# Mutating a minibinder against a Vescimonas DUF1893 domain-containing protein

The target was a DUF1893 domain-containing protein from Vescimonas.

Target sequence: MTDLERAKEALTTIDCTCALCRDEEVRTTQLRGVAPLLSWLEEGLSGWSVADRVVGAGAAWLYTLLHPAMVYAPVMSRRATAILTQYGVPYTCDEVAESILNRTGTGLCPMEEATANAADPQQALAAIRQKVQELRAMSGR

Starting minibinder: RRVYRAAFYDEKEDRWIIVLKMEDGRFKVIFFEPNKPIRKVIVNRDELKEILEEYGVDAELVLSNQ

Here is the predicted structure of the unmutated complex.
């Protein structure tokens, strides 16, 4: 089995939101949204094959900084695939969604909105970090 | 724009609902929910409206862009 195949298997058989594999070593997480990607970026991870549940533009920008060996998700947004392609991040997905919307469908998901005007990975990272802080402050209860 | 390929994310519940319009005019709906297997259904427009309303999506707004 390839490392990507191991990560995909872990995503479907283990209760997790995202799975990584490198040199047959599997790691999983239950952290939500982009939080696991921010944590791994701080840890300095690179070269891992990744299976994620859904990849939007926010996650894609972070993957451009994580330098994965490959990223798979059942669903990616069109903006995500464009970002991954532009920055040479290898990826595969089963379906492409045109947009990532909030729960009610009235607007973009917060990460999509926060990164809408980002021109490069560093701008995107800054916007993501600021939005995560704002969302945590709103949900501090 | 008439292609229905959107994902709706509920951050509080960590729930994804993905709606994909098929070439035959029906809709594939995919659900990712914590601690549940991935669920997929194929539905018509009226059934999709019921699903969207059940999950709090503004079905009138979403479907009016078709």
């Amino acid at each position: 089995m390839t490392d990507l195949e191991r990560a995909k298997e872990a995503l479907t058989t283990i209760d997790c939101t995202c799975a990584l594999c490198r040199d047959e070593e599997v790691r999983t997480t239950q952290l939500r949204g982009v939080a696991p990607l921010l944590s791994w970026l701080e840890e300095g991870l690179s070269g891992w094959s990744v299976a994620d549940r859904v990849v939007g533009a926010g996650a894609a920008w972070l993957y451009t900084l994580l330098h994965p060996a490959m990223v798979y998700a059942p669903v990616m947004s069109r903006r995500a695939t464009a970002i991954l392609t532009q920055y040479g991040v290898p990826y595969t997905c089963d379906e492409v969604a045109e947009s990532i919307l909030n729960r009610t469908g009235t607007g973009l998901c917060p990460m999509e909105e926060a990164t809408a005007n980002a021109a490069d990975p560093q701008q995107a990272l800054a916007a993501i970090r600021q939005k995560v802080q704002e969302l945590r402050a709103m949900s501090g209860r | 724009r008439r292609v229905y390929r959107a994902a709706f994310y509920d951050e509080k519940e960590d729930r994804w609902i993905i709606v994909l319009k098929m070439e035959d005019g029906r809709f594939k709906v995919i659900f990712f929910e914590p601690n549940k297997p991935i669920r997929k259904v194929i539905v018509n427009r009226d059934e999709l409206k019921e699903i969207l309303e059940e999950y709090g999506v503004d079905a009138e707004l979403v479907l009016s862009n078709q």

All structures and binding outcomes below were predicted by computer rather than measured.

## Step 1: A6->G/A7->L/L61->A

In the binder's first strand, A6 grazed target A97, S99 and L101, while A7 paired its backbone with target S99 and L101 and rested against I100. Binder L61, in the second helix, leaned on target T106. The model predicted impaired binding for the triple mutant. No reliable pose emerged to apportion the loss, and the starting design remained the template, the best design so far and the basis for further mutation.

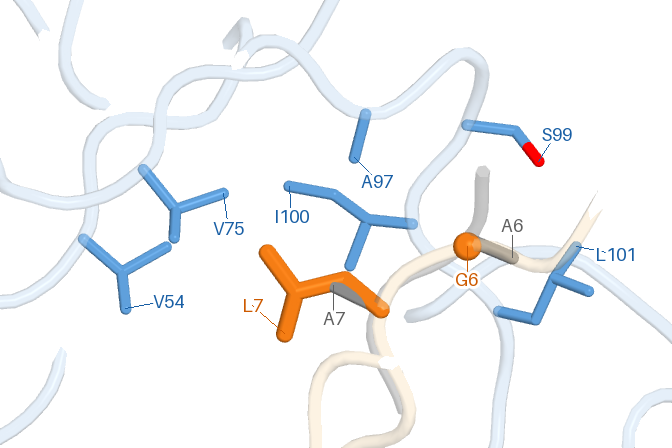
A7->L and A6->G near target A97, S99, I100 and L101, with old side chains in gray, new ones in orange and target residues in blue. Each close-up shows one of several predicted models, with close polar atoms joined by dashes; a bond that most other predictions lack is treated as absent in the text.

## Step 2: V57->Y

Binder V57 lay in a loop, just brushing target R103, T104 and G105. The modelled interaction of the tyrosine variant lost strength against the template. Its contacts could not be established, although a large aromatic ring may have been hard to accommodate beside this target loop.

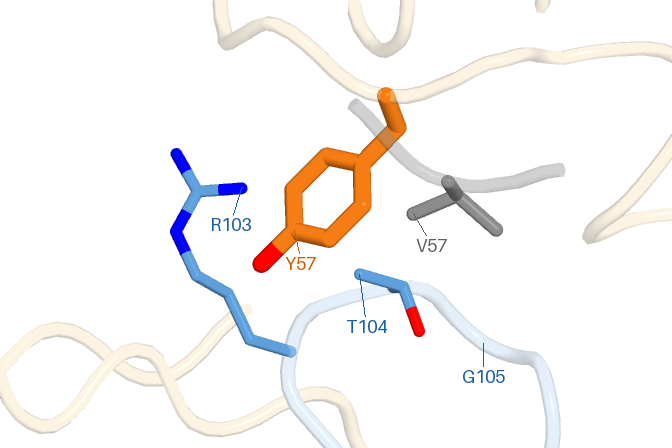
V57->Y beside target R103, T104 and G105.

## Step 3: E13->D

The binder's loop residue E13 made only glancing contact with target R32. Once it was shortened to aspartate, the binder was expected to grip more loosely than the template did. Since the charge was preserved, reach or loop shape may have mattered, but there was no dependable pose to explain the result.

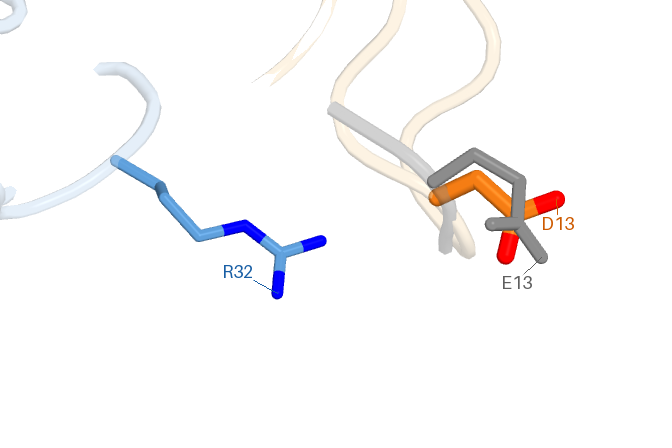
E13->D next to target R32.

## Step 4: A6->H/A7->Y/V57->Y

Rings replaced three small binder side chains. A6 had skimmed target A97, S99 and L101, A7 had lain against target I100 within the strand pairing, and V57 had bordered the target loop around T104. Grafting these mutations onto the template greatly loosened its predicted grip. The variant could not be placed with confidence. V57->Y alone had cost less, suggesting that bulk in the first strand added to the damage.

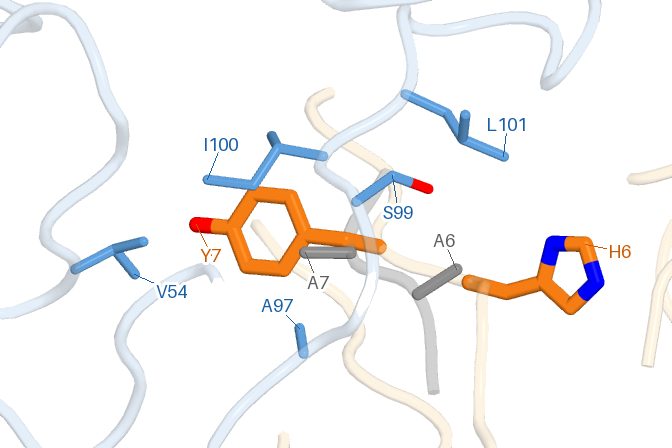
A7->Y and A6->H among target V54, A97, S99, I100 and L101.

## Step 5: Y9->D

Y9, in the binder's first strand, exchanged backbone hydrogen bonds with target L101 and R103. For aspartate, the model returned impaired binding. The new contacts were uncertain. Aspartate is a poor strand former, so it may have unsettled the backbone that made those bonds.

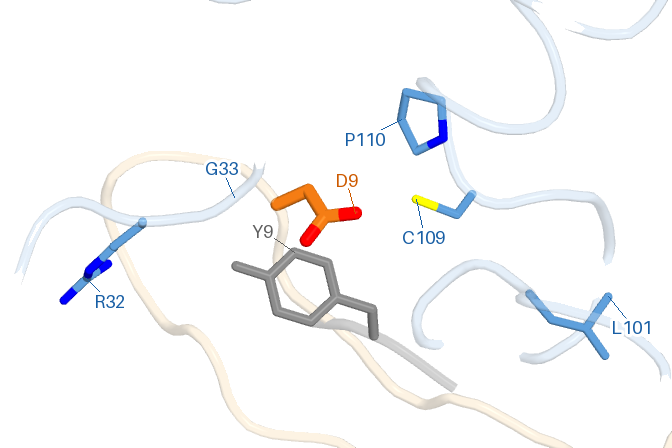
Y9->D laid onto the earlier design's pose, with target R32, G33, L101, C109 and P110.

## Step 6: K12->E

The binder's loop residue K12 was hydrogen-bonded through its backbone to target R32. With the charge reversed, the computed interaction gained considerable strength over the template. E12 made the same bond, so the contacts alone did not explain the gain. Removing a positive charge near target R32 and R103 plausibly relieved repulsion. This variant became the template.

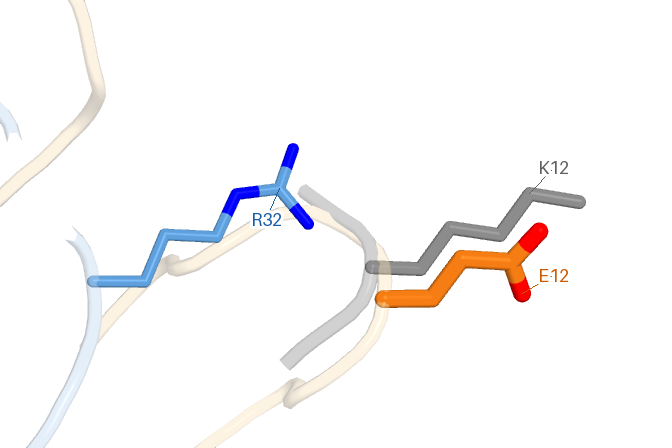
K12->E beside target R32.

## Step 7: I18->V

I18, in the binder's second strand, sat against target V75. Once it was trimmed to valine, the binder was predicted to grip more tightly than the template did. V18 still met target V75, while binder R5 and A7 lost their packing against target A97 and I100, and binder N35 lost a backbone hydrogen bond to target D15. These losses offered no explanation, though the smaller side chain may have fitted more comfortably. The mutation was carried forward.

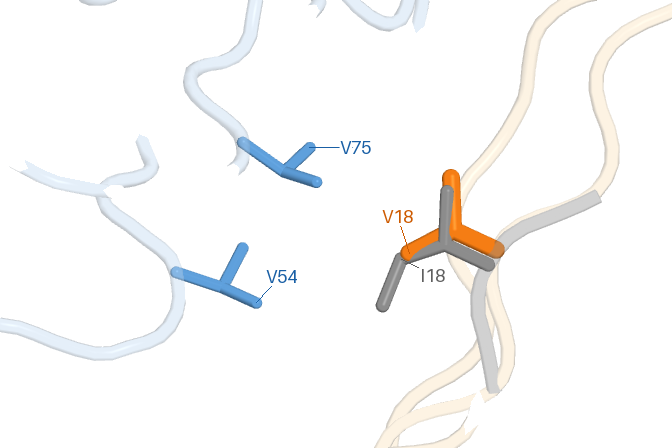
I18->V with target V54 and V75.

## Step 8: D10->E

D10, at the end of the binder's first strand, lay against target R103 and formed a salt bridge with it. Introducing glutamate sharply loosened the template's modelled grip. E10 still touched the arginine, but the bridge was gone. Despite some added packing elsewhere, binder R5 lost its salt bridge to target E95, and binder E12 and D58 lost backbone hydrogen bonds to target R32 and T104. The extra methylene appeared to have shifted the fit across the interface.

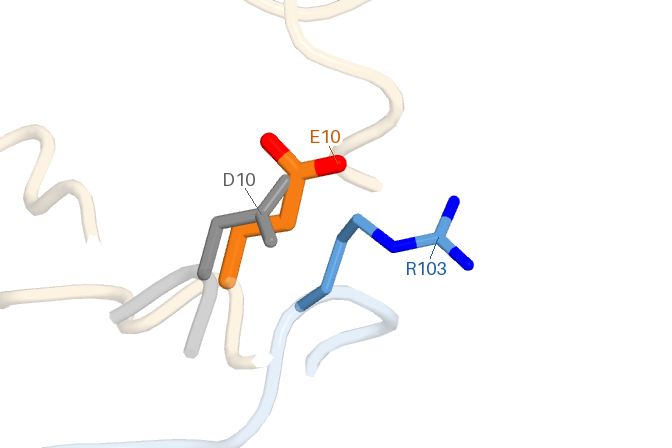
D10->E beside target R103.

## Step 9: R5->M/N35->Y/L61->Q

R5, in the binder's first strand, formed a salt bridge with target E95 and hydrogen bonds with the backbone of V96 and E98. Binder N35, in a loop, grazed target D15, and binder L61 rested on target T106. The prediction for this combination was impaired binding.

M5 and Q61 kept only faint contacts. Y35 settled against target D15, C16 and Q30, bonding to the Q30 backbone, and binder D14 gained a bond to the backbone of target G33. These additions apparently failed to offset the losses, though no single mutation could be blamed.

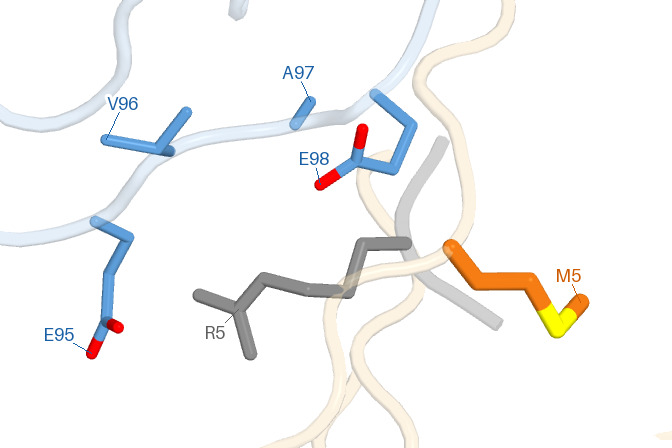
R5->M alongside target E95, V96, A97 and E98.

## Step 10: R5->Y/F32->Y/V57->E

Binder R5 held the target stretch from E95 to E98, and binder V57 lightly touched target R103 and T104. F32, in the binder's third strand, nestled among target R53, V54, P74 and V75. The variant's predicted interaction was far weaker than the template's. No trustworthy pose was found. Losing the arginine's salt bridge was one possible cause, as was bringing a hydroxyl onto a largely nonpolar patch.

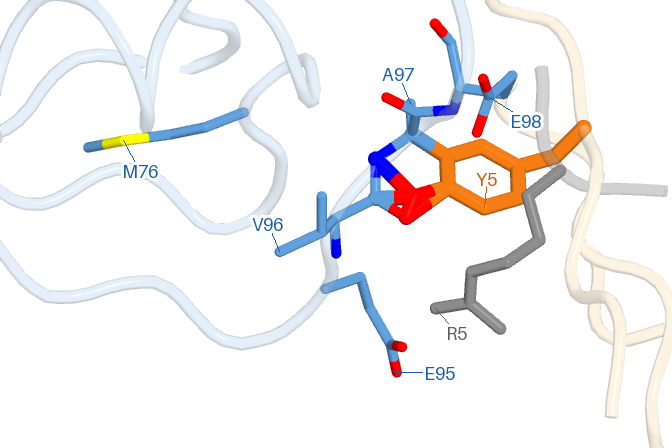
R5->Y with target M76, E95, V96, A97 and E98.

## Step 11: D10->N/N35->G/V57->I

Binder D10 was packed against and salt-bridged to target R103. In the binder's loops, N35 skimmed target D15, and V57 skimmed target R103 and T104. With all three mutations made, the binder was expected to hold the target more tightly than the template did.

N10 kept the packing without the bridge, G35 made a backbone hydrogen bond to target D15, and I57 stayed at the margin. Glycine's flexibility may have helped, but the contributions were not separated. Set beside D10->E, the result suggested that length mattered more than charge at position 10. All three mutations entered the template.

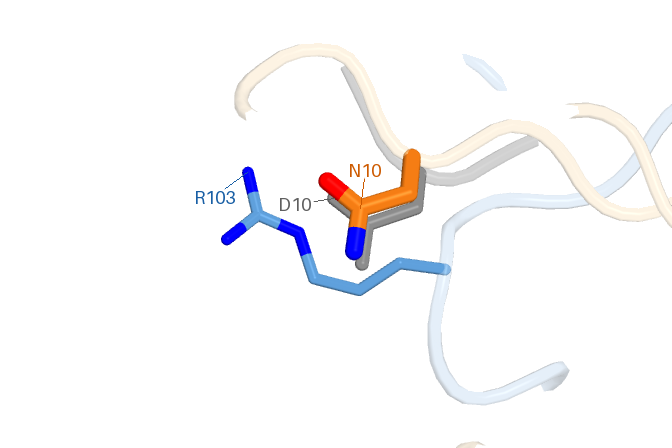
D10->N next to target R103.

## Step 12: F8->V/E11->D/L61->M

F8, in the binder's first strand, covered target L101 and G105. The binder's loop residue E11 formed a salt bridge with target R103, and its L61 met target T106. Grafting in the three mutations greatly loosened the computed grip.

V8 touched target L101 and R103 but no longer packed against G105. D11 kept the bridge and added a backbone bond to target R32, and M61 stayed on target T106. Some packing appeared elsewhere, while binder Y9 lost a hydrogen bond to the backbone of target G33. Removal of the phenyl ring was a plausible cause, though it was not isolated here.

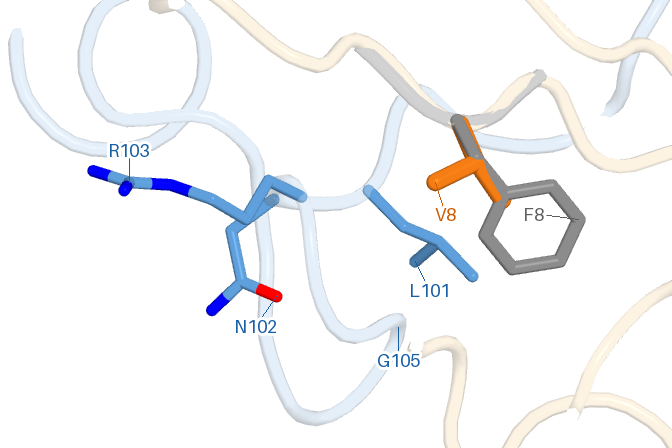
F8->V among target L101, N102, R103 and G105.

## Step 13: R1->A/A7->Y/P34->D

The binder's loop residues R1 and P34 had no lasting contact with the target, whereas A7 was paired with the backbone of target S99 and L101. The model predicted severely impaired binding. As with the earlier variants that enlarged position 7, no convincing pose emerged. Crowding of the paired strands would fit that pattern, although other mutations were present each time.

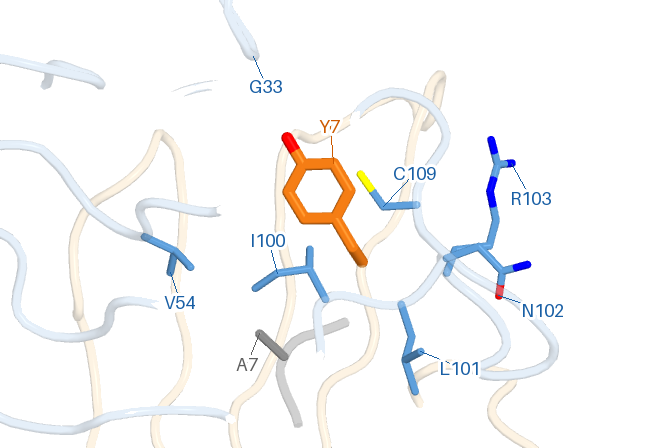
A7->Y laid onto the earlier design's pose, near target G33, V54, I100, L101 and R103.

## Step 14: Y9->W/E12->L/V18->L

Besides pairing with target L101 and R103, binder Y9 bonded to the backbone of target G33. Binder E12 held target R32 through its backbone and by now also formed a salt bridge with R103, while binder V18 touched target V75. The variant's modelled interaction lost much strength against the template.

W9 kept the pairing and pressed on target R53 and V54, but lacked the G33 bond. L12 lost only the salt bridge, and L18 extended to target E95 and A97. Binder W16 moved from target I100 to V75, and binder D14 and F32 also gave up contacts. The larger side chains may have displaced their neighbours.

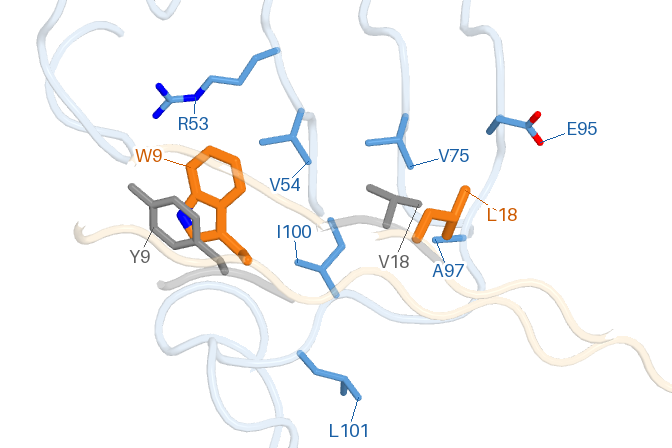
Y9->W and V18->L with target R53, V54, V75, E95, A97 and L101.

## Step 15: D58->N

D58, in a binder loop, shared a backbone hydrogen bond with target T104. Once it became asparagine, the binder was predicted to grip about as tightly as the template did. N58 kept the bond, which presumably had no need of the side-chain charge. The template retained aspartate.

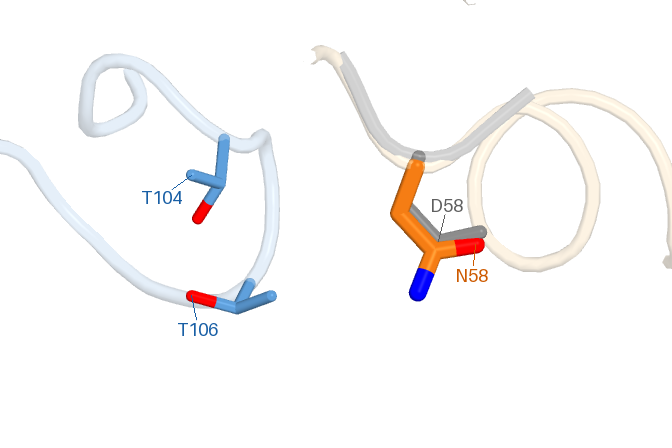
D58->N near target T104 and T106.

## Step 16: F8->I

The ring of binder F8 spanned target L101 and G105. Placing isoleucine there loosened the template's predicted grip. Like valine before it, I8 packed against target L101 and R103, while binder A6 and V62 picked up contacts with target L101 and G105. A branched aliphatic side chain seemed a poor substitute for a flat ring lying over a glycine.

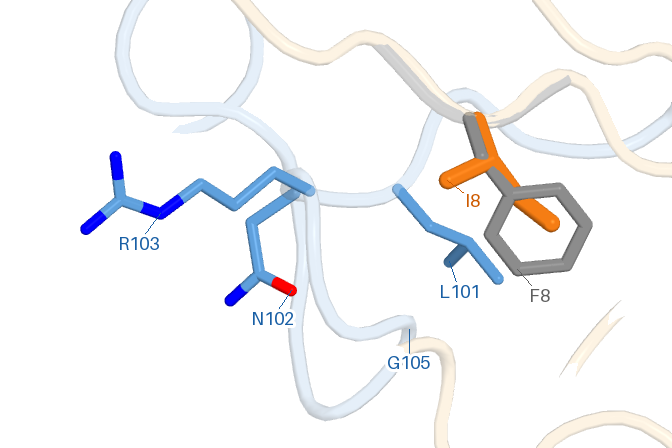
F8->I among target L101, N102, R103 and G105.

## Step 17: E11->D

The binder's loop residue E11 was salt-bridged to target R103. For aspartate alone, the model indicated essentially unaltered binding. D11 preserved the bridge, so either acid could apparently reach, and the loss in step 12 more likely involved F8->V or L61->M. The mutation was not adopted.

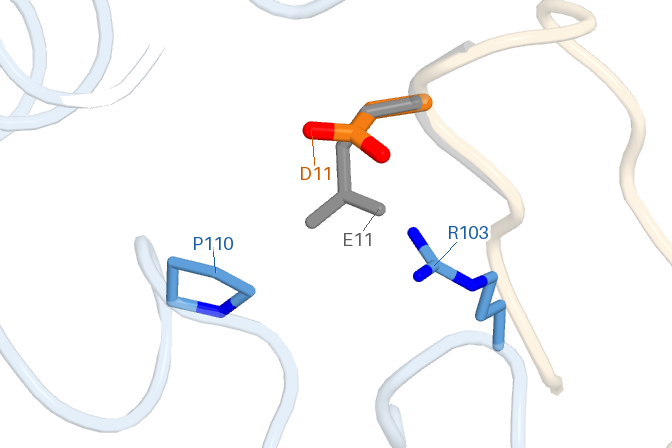
E11->D with target R103 and P110.

## Step 18: E12->F/W16->Y/D58->N

Binder E12 engaged target R32 and R103, and binder D58 bonded to target T104. W16, in the binder's second strand, lay across target V54 and I100. The variant's computed interaction kept roughly the strength of the template.

F12 retained only packing against target R103, Y16 reached target V54 but not I100, and N58 kept its bond. Binder Y9 and D14 lost polar links to target G33 and R53. In possible compensation, binder E33 and K36 gained backbone bonds to target R53, and binder A7 met target I100. The template stayed as it was.

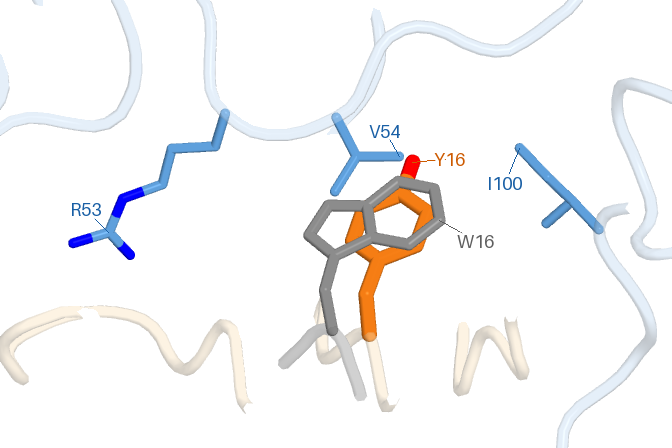
W16->Y beside target R53, V54 and I100.

## Step 19: D14->E

D14, in the binder's second strand, leaned on target R32 and held target R53 by a salt bridge and a backbone hydrogen bond. With glutamate in place, the binder was expected to grip about as firmly as the template did. E14 kept the bridge, packed against target T17, R32 and R53, and traded the hydrogen bond for one to the backbone of target G33. The exchange appeared to be even, and it was not carried forward.

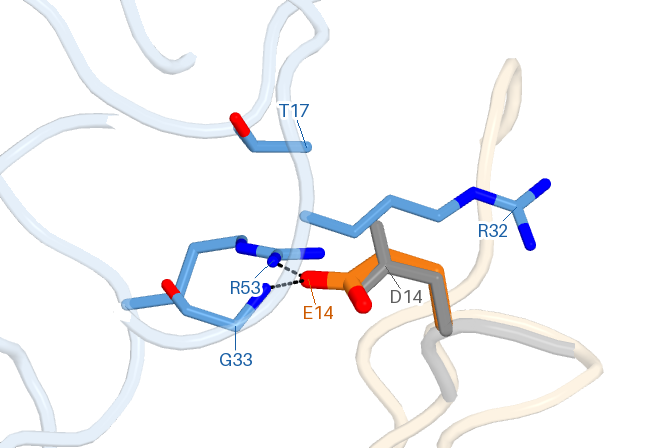
D14->E among target T17, R32, G33 and R53.

## The design carrying D10->N/K12->E/I18->V/N35->G/V57->I

The best design overall combined the mutations of steps 6, 7 and 11. Its interface was modelled with confidence, and it was predicted to bind far better than the starting design.

Final sequence: RRVYRAAFYNEEEDRWIVVLKMEDGRFKVIFFEPGKPIRKVIVNRDELKEILEEYGIDAELVLSNQ

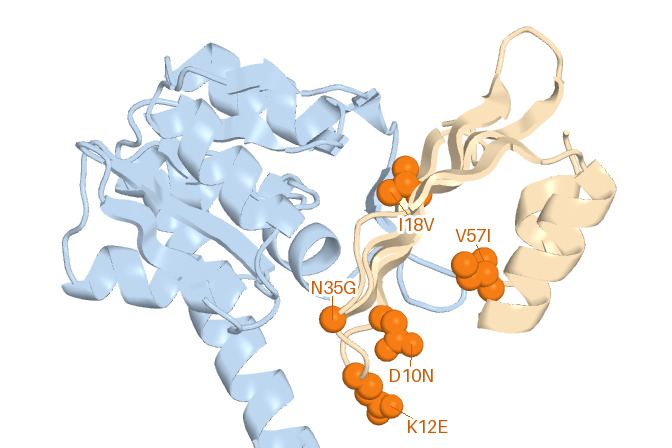
The whole final complex, with the target in pale blue, the binder in pale orange and the side chains that differ from the start as orange spheres.

## What the predictions favored

The predictions favored a first binder strand paired through its backbone with the target from E98 to R103. Along it, they preferred arginine at position 5 facing target E95, a small alanine at 7, phenylalanine at 8 over target L101 and G105, and tyrosine at 9 bonding to target G33. The evidence for positions 5 and 7 came only from combined mutations.

Near target R32, R53 and R103, acidic or neutral binder residues fared best: a short side chain at 10, either acid at 11 and 14, and glutamate at 12 and 13. At 12, avoiding lysine seemed more important than making a salt bridge. Binder W16, a compact V18 and F32 covered the nonpolar patch around target V54 and V75. At the edges, the backbones of binder G35 and D58 bonded to target D15 and T104, and binder L61 rested on target T106.

The changes to avoid, on these predictions, were lengthening position 10, shortening 13, placing lysine at 12, removing the rings at 8 or 9, putting tyrosine at 57 and, less certainly, replacing the arginine at 5 or adding bulk at 7.